# A nanobody against a helix and loop of a radical SAM protein

A tyrosine on one of the target's helices was the landmark of this site, with several side chains of the starting nanobody gathered around it. The target was a radical SAM protein from unclassified Eubacteriales, possibly a single domain of it. All structures and effects on binding described here came from computation, not experiment.

Target sequence: MDNICKNYEKCPIYNETLKEMPSTASYYKKHFCEAGDEGCKKCKRYLVKDKAGKCPERLLPNDSREVDTIIKEHNL

Starting nanobody: EVQLVESGGGLVQAGGSLRLSCAASGSTSSSFEEGWYRQAPGKQRVVVASIFSDGYTYYSNSVKGRFTISRDNAKNTVYLQMNSLKPEDTAVYYCWLLTNYATQYWGQGTQVTVSS

Modelled complex:
Amino acid sequence: MDNICKNYEKCPIYNETLKEMPSTASYYKKHFCEAGDEGCKKCKRYLVKDKAGKCPERLLPNDSREVDTIIKEHNL
Amino acid sequence: EVQLVESGGGLVQAGGSLRLSCAASGSTSSSFEEGWYRQAPGKQRVVVASIFSDGYTYYSNSVKGRFTISRDNAKNTVYLQMNSLKPEDTAVYYCWLLTNYATQYWGQGTQVTVSS
């Protein structure tokens, strides 16, 4: 039973590569990345990767845009 | 657009307390995280504490147990209660707001000086 998002290995949020906003990264980790299936399925990064096969490096889990809009705007 | 105005900084003896306030105005309905960064002379600006729209709080290790962040939603104001102040807390403190669209807003900064 793994509470960690299956995409964790290369995710900048989980791996804390977003160093300039450590409080924000900590929140995303707790409430999205390590929050089981429900947390993972709320994450815009997860949803975009699921649909388009890849995800922009700087996309935030709580981005307010629709998935299809993100895909179009980032040419995914 | 959001404007942030800090108040409450000043000079205090070590061991003392200060309460900083950050009043937000403008289009605040999309705020996700609000909080405080500080910059000591010759150092990088670093996070001190933040409060998220769901009430979750974050504190840097250097201030845990001494500082408390809180938010008054009716006043669109975030407070930082700073207790047991140390000379190492001397810095310019900046109010900061992050939106759901990843837009950042910064206040002008307020000086906090802790004398030994």

Numbering runs sequentially along each chain, not by an antibody scheme. Every mutation was in the nanobody. Each variant was built on and compared with the template, the best design so far, and its mutations were kept only if it became the new template.

## Around the target's Tyr27

The first variant, Phe52Glu, changed a CDR2 ring that lay against the target's Thr24 and Tyr27. By the model, it was much less likely to bind. No reliable arrangement of the two proteins emerged. Glutamate probably lacked the broad nonpolar face this patch needed, and burying its charge would have been costly.

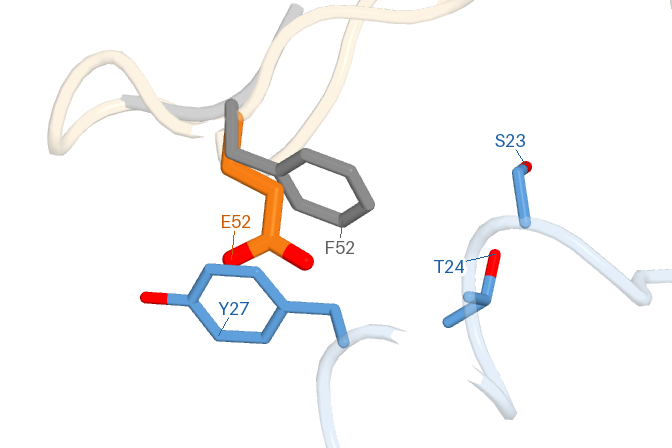
Phe52Glu laid onto the template's pose, with the old side chain gray, the new one orange and target Ser23, Thr24 and Tyr27 blue. These views use one predicted model apiece and draw its polar contacts as dashes; the text follows the consensus of the predictions, so the two can differ.

Asp54Glu was paired with Tyr56Asn. Asp54 had leaned on and hydrogen-bonded to the target's Tyr27, while Tyr56 had touched target Tyr27, Lys30 and His31. The predicted chance of binding stayed about the same, and the template stood. Glu54 preserved the aspartate's contacts and Asn56 hydrogen-bonded to target His31, though Asn100 lost its bond to target Asn62. The new polar contact may have offset the missing ring.

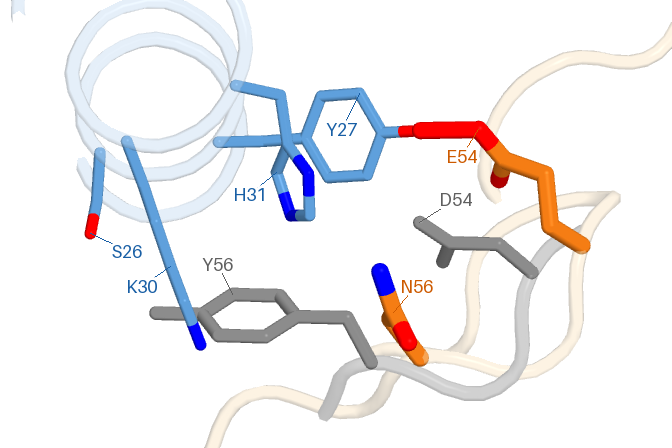
Tyr56Asn and Asp54Glu with target Ser26, Tyr27, Lys30 and His31.

Glu33Leu, Tyr58His and Tyr101His came next. Glu33 in CDR1 had hydrogen-bonded to the target's Ser23 and Thr24, Tyr58 in CDR2 had rested on target Ser23 and Ser26, and Tyr101 in CDR3 had grazed target Ser64. The model judged this variant less likely to bind. Its placement was uncertain. Leucine could not make the glutamate's hydrogen bonds, but either histidine might equally have been responsible.

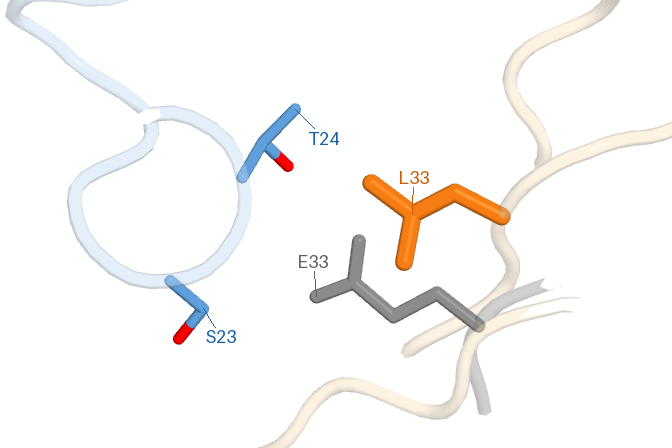
Glu33Leu with target Ser23 and Thr24.

Asp54Tyr and Asn100Pro replaced the residues that hydrogen-bonded to the target's Tyr27 and Asn62, respectively. Binding became far less likely in the model, which found no convincing complex. A bulky ring may have crowded the helix, or proline may have distorted CDR3.

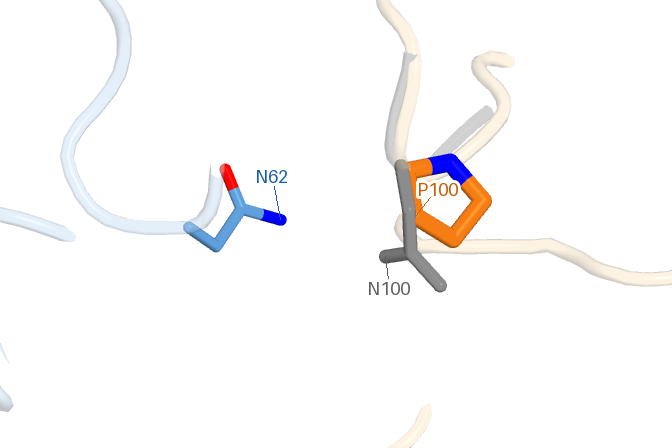
Asn100Pro laid onto the template's pose beside target Asn62.

Another variant combined Asp54Tyr with Tyr101Trp, enlarging both the partner of target Tyr27 and the ring that brushed target Ser64. It too was predicted to be much less likely to bind, and could not be docked reliably. Suspicion fell on the shared Asp54Tyr, although that mutation was never tested alone.

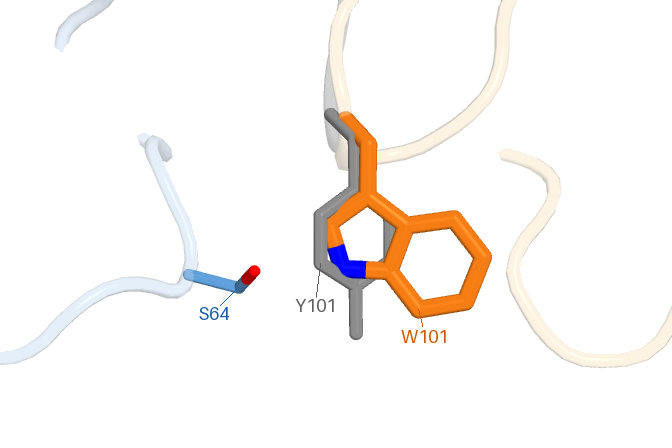
Tyr101Trp laid onto the template's pose beside target Ser64.

Phe32His, Asp54Asn and Tyr101Ser followed. Phe32 in CDR1 had nestled against the target's Tyr27, Tyr28 and Asn62, Asp54 had bonded to target Tyr27, and Tyr101 had skimmed target Ser64. The modelled likelihood of binding fell, and no trustworthy contacts could be read. Less nonpolar surface and the loss of a negative charge were both plausible causes.

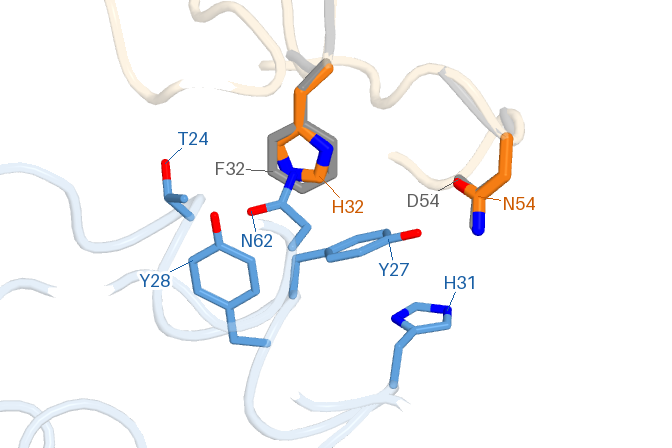
Phe32His and Asp54Asn laid onto the template's pose, with target Thr24, Tyr27, Tyr28, His31 and Asn62.

Phe52Tyr with Asp54Tyr altered two CDR2 neighbors of the target's Tyr27, the first of which also touched target Thr24. The pair was far less likely to bind, by the model, and its orientation was unresolved. An added hydroxyl beside an added ring may have overfilled the space along the helix.

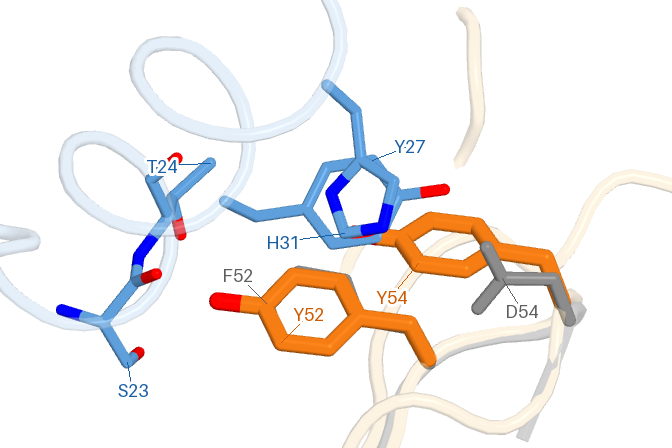
Phe52Tyr and Asp54Tyr laid onto the template's pose, with target Ser23, Thr24, Tyr27 and His31.

## Beside the target's Ser23 and Met21

Phe32Ile, Ser50Lys and Phe52Tyr changed both phenylalanines that met the target's Tyr27, along with a CDR2 serine just within reach of target Ser23. The model rated binding less likely and offered no dependable structure. Reshaped rings might have spoiled the fit, or a long, charged lysine might have lacked room.

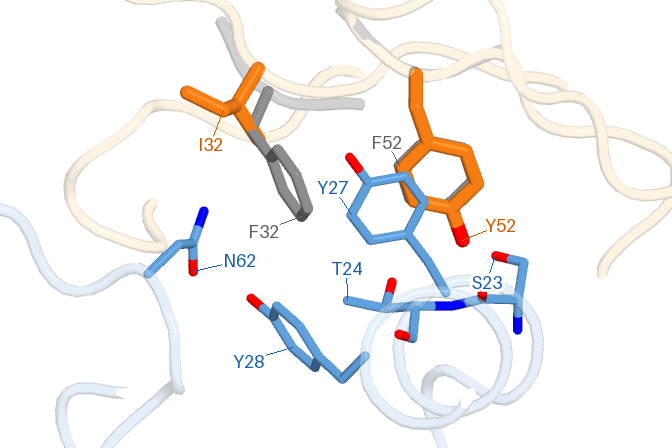
Phe32Ile and Phe52Tyr laid onto the template's pose, with target Ser23, Thr24, Tyr27, Tyr28 and Asn62.

Ser50Pro changed only that serine at the fringe of target Ser23. This variant was much more likely to bind, by the model, and became the template. Pro50 itself made no consistent contact with the target, but the interface shifted. Phe32 left target Tyr27 and Tyr28 for Leu60 and Asp63, Leu98 also reached target Leu60, and Glu33 lost its bond to target Ser23. Proline restricts the backbone, so it may have helped indirectly by shaping the base of CDR2.

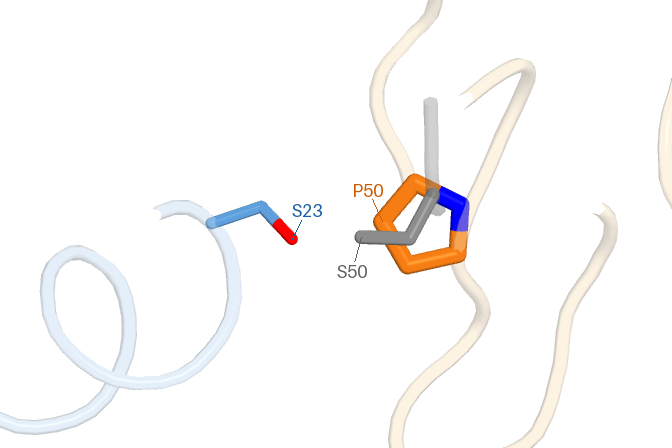
Ser50Pro with target Ser23.

On this template, Phe52Leu and Leu98Tyr exchanged aromatic and aliphatic character. Phe52 had covered the target's Thr24 and Tyr27, and Leu98 in CDR3 had touched target Met21 and Leu60. The predicted likelihood of binding dropped sharply, with no clear binding mode. Leucine may have covered too little of the helix, or tyrosine may have been too large between the two nonpolar target residues.

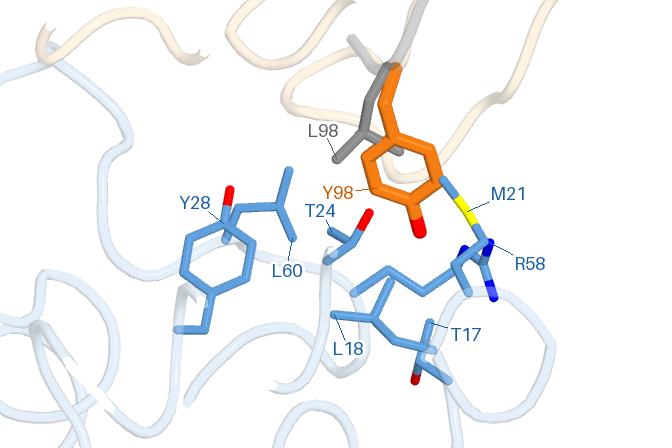
Leu98Tyr laid onto the template's pose, with nearby target residues including Met21, Thr24 and Leu60.

## Along the target's helix

Tyr56Lys replaced a ring that now lay against the target's Tyr27 and His31. By itself, it made binding far less likely in the model, and the complex was poorly defined. Since asparagine had been tolerated here alongside Asp54Glu, losing the ring seemed an incomplete explanation. A positive charge near target Lys30 may have been the greater problem.

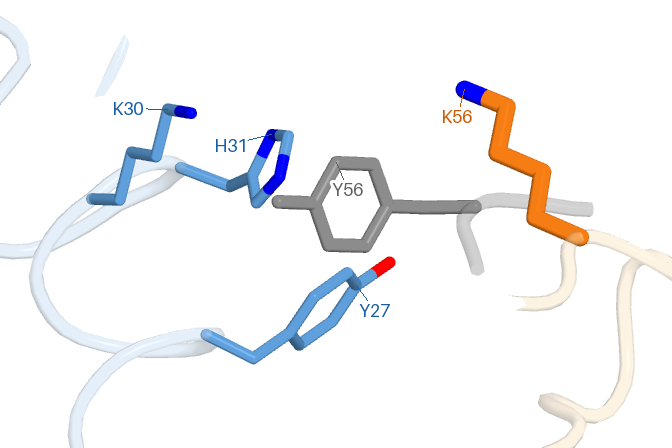
Tyr56Lys with target Tyr27, Lys30 and His31.

Ser31Ile, Glu33Val and Thr57Ile introduced three branched, nonpolar side chains. Of the old residues, only Glu33 had made a lasting contact, hydrogen-bonding to the target's Thr24. The model found the variant much less likely to bind and could not settle its position. The lost bond was one candidate cause, but altered loop shapes were another.

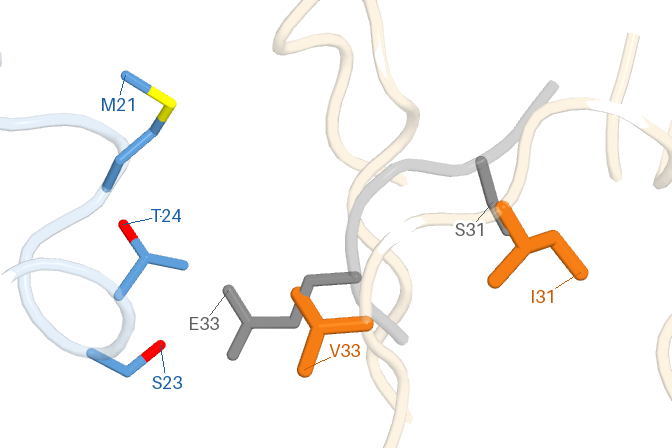
Glu33Val and Ser31Ile with target Met21, Ser23 and Thr24.

Ser31Arg was joined by Tyr58Phe. Ser31 had no regular partner on the target, while Tyr58 had rested against target Ser23. Together they made binding more likely, by the model, and both entered the template. Phe58 kept the same contact, so the hydroxyl appeared dispensable. Arg31 found no stable partner, and Leu98 lost touch with target Met21. These contacts did not explain the gain.

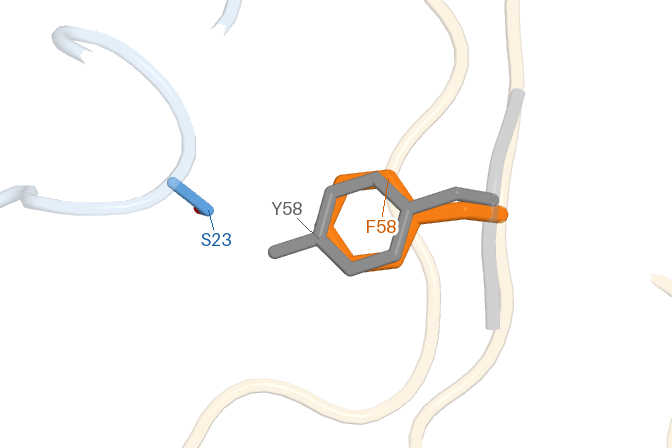
Tyr58Phe with target Ser23.

## The target's loop from Arg58 to Arg65

The next variant carried Phe32Arg, Tyr56Arg and Tyr101Ser. Phe32 had touched the target's Leu60, Asn62 and Asp63, and Tyr56 had touched target Tyr27 and His31. By this stage Tyr101 lay against target Arg58, Leu59, Arg65 and His74, hydrogen-bonding to the last two and making a backbone hydrogen bond with Arg58. Binding was predicted to be far less likely, and no credible complex formed. Serine could hardly have filled the tyrosine's place, and the arginines added positive charge near an already basic surface.

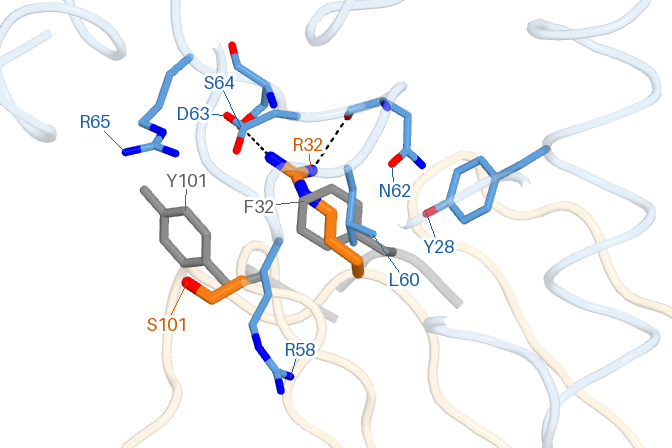
Phe32Arg and Tyr101Ser with nearby target residues including Arg58, Leu60, Asn62, Asp63 and Arg65.

Phe32Tyr, Phe52Ile and Tyr56Thr altered one ring on the target's Leu60, Asn62 and Asp63 and two flanking target Tyr27. The model put the chance of binding much lower and left the docking in doubt. Removing both CDR2 rings probably uncovered much of the helix, though the extra hydroxyl at position 32 could also have contributed.

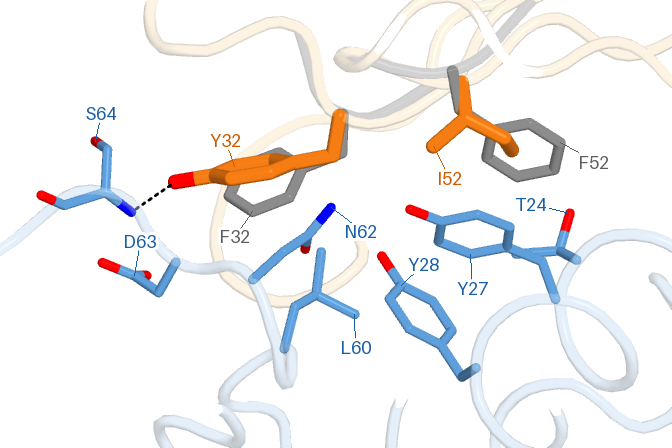
Phe32Tyr and Phe52Ile with nearby target residues including Thr24, Tyr27, Leu60 and Asn62.

Asp54Ala and Ala102Gly shortened two side chains. Asp54 had bonded to the target's Tyr27, while Ala102 in CDR3 had touched target Leu60 and made a backbone hydrogen bond with target Arg58. This variant was much less likely to bind, by the model, and had no well-defined interface. Alanine could not replace the carboxylate, and glycine may have loosened CDR3 while removing a methyl contact.

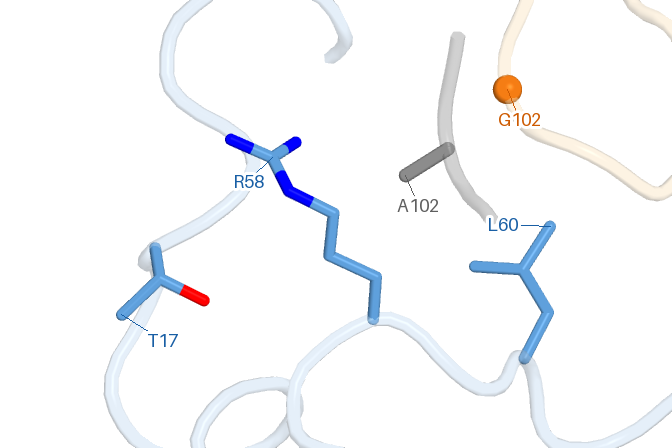
Ala102Gly with target Thr17, Arg58 and Leu60.

Glu33Pro, Ser53Leu and Trp96Tyr involved all three CDRs. Glu33 had hydrogen-bonded to the target's Thr24 and Ser53 to target Asn62, while Trp96 had lain against target Met21. The modelled chance of binding rose, and all three passed into the template. Pro33 made no persistent contact, Leu53 only brushed target Asn62, and Tyr96 stayed on target Met21.

Elsewhere, Arg31 gained a hydrogen bond to target Asn62, Leu98 returned to target Met21, and Asn100 formed a backbone-to-backbone hydrogen bond with target Leu60. Phe32 lost its contacts with the target's loop. Better seating of CDR3 may have outweighed the losses, but no single mutation could be credited. Glu33's hydrogen bond was evidently not indispensable.

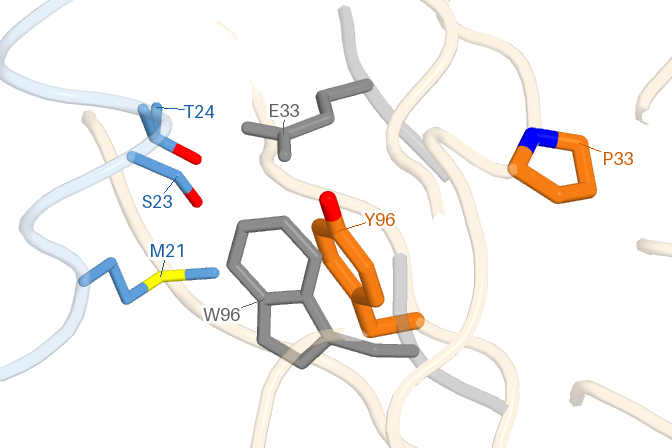
Trp96Tyr and Glu33Pro with target Met21, Ser23 and Thr24.

Asp54Glu, Tyr101Lys and Thr103Ser were then combined. Asp54 had bonded to the target's Tyr27, Tyr101 had sat among target Arg58, Leu59, Arg65 and His74, and Thr103 had grazed target Arg58. By the model, binding became far less likely, with no secure placement of the nanobody. Glu54 had been tolerated in an earlier pairing, so a lysine between two target arginines was the likeliest cause, though it was not isolated.

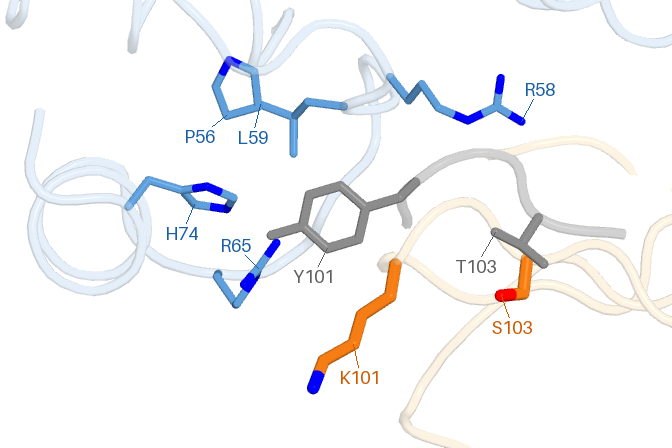
Tyr101Lys and Thr103Ser laid onto the template's pose, with target Pro56, Arg58, Leu59, Arg65 and His74.

## The interface as a whole

The best design carried Ser31Arg, Glu33Pro, Ser50Pro, Ser53Leu, Tyr58Phe and Trp96Tyr. By the model, it was much more likely to bind than the starting nanobody, and its interface was predicted with confidence.

Final nanobody: EVQLVESGGGLVQAGGSLRLSCAASGSTSSRFPEGWYRQAPGKQRVVVAPIFLDGYTFYSNSVKGRFTISRDNAKNTVYLQMNSLKPEDTAVYYCYLLTNYATQYWGQGTQVTVSS

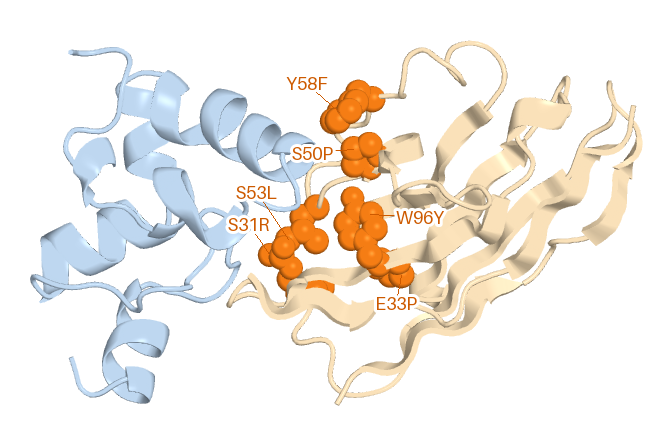
The final complex, with the target pale blue, the nanobody pale orange and side chains that differ from the start as orange spheres.

The predictions favored a binder that held both the helix and the loop. Around the target's Tyr27, they favored phenylalanine at binder position 52, a small acidic hydrogen-bond partner at 54, and tyrosine or possibly a neutral polar residue at 56. Proline at 50 gave the clearest single gain, apparently through shape rather than contact.

In CDR3, the favored arrangement put Tyr96 and Leu98 against target Met21, with Leu98 and the small Ala102 against target Leu60. Asn100, Tyr101 and Ala102 made backbone hydrogen bonds with the target's loop, while Arg31 in CDR1 bonded to target Asn62. Tyr101 supplied an uncharged ring and a hydrogen-bonding group beside target Arg65 and His74.

The predictions argued most directly against glutamate at 52 and lysine at 56. On weaker evidence from combined mutations, they also disfavored a bulky ring at 54, loss of the tyrosine at 101, and proline or glycine in the stretch of CDR3 that bonded to the target's loop.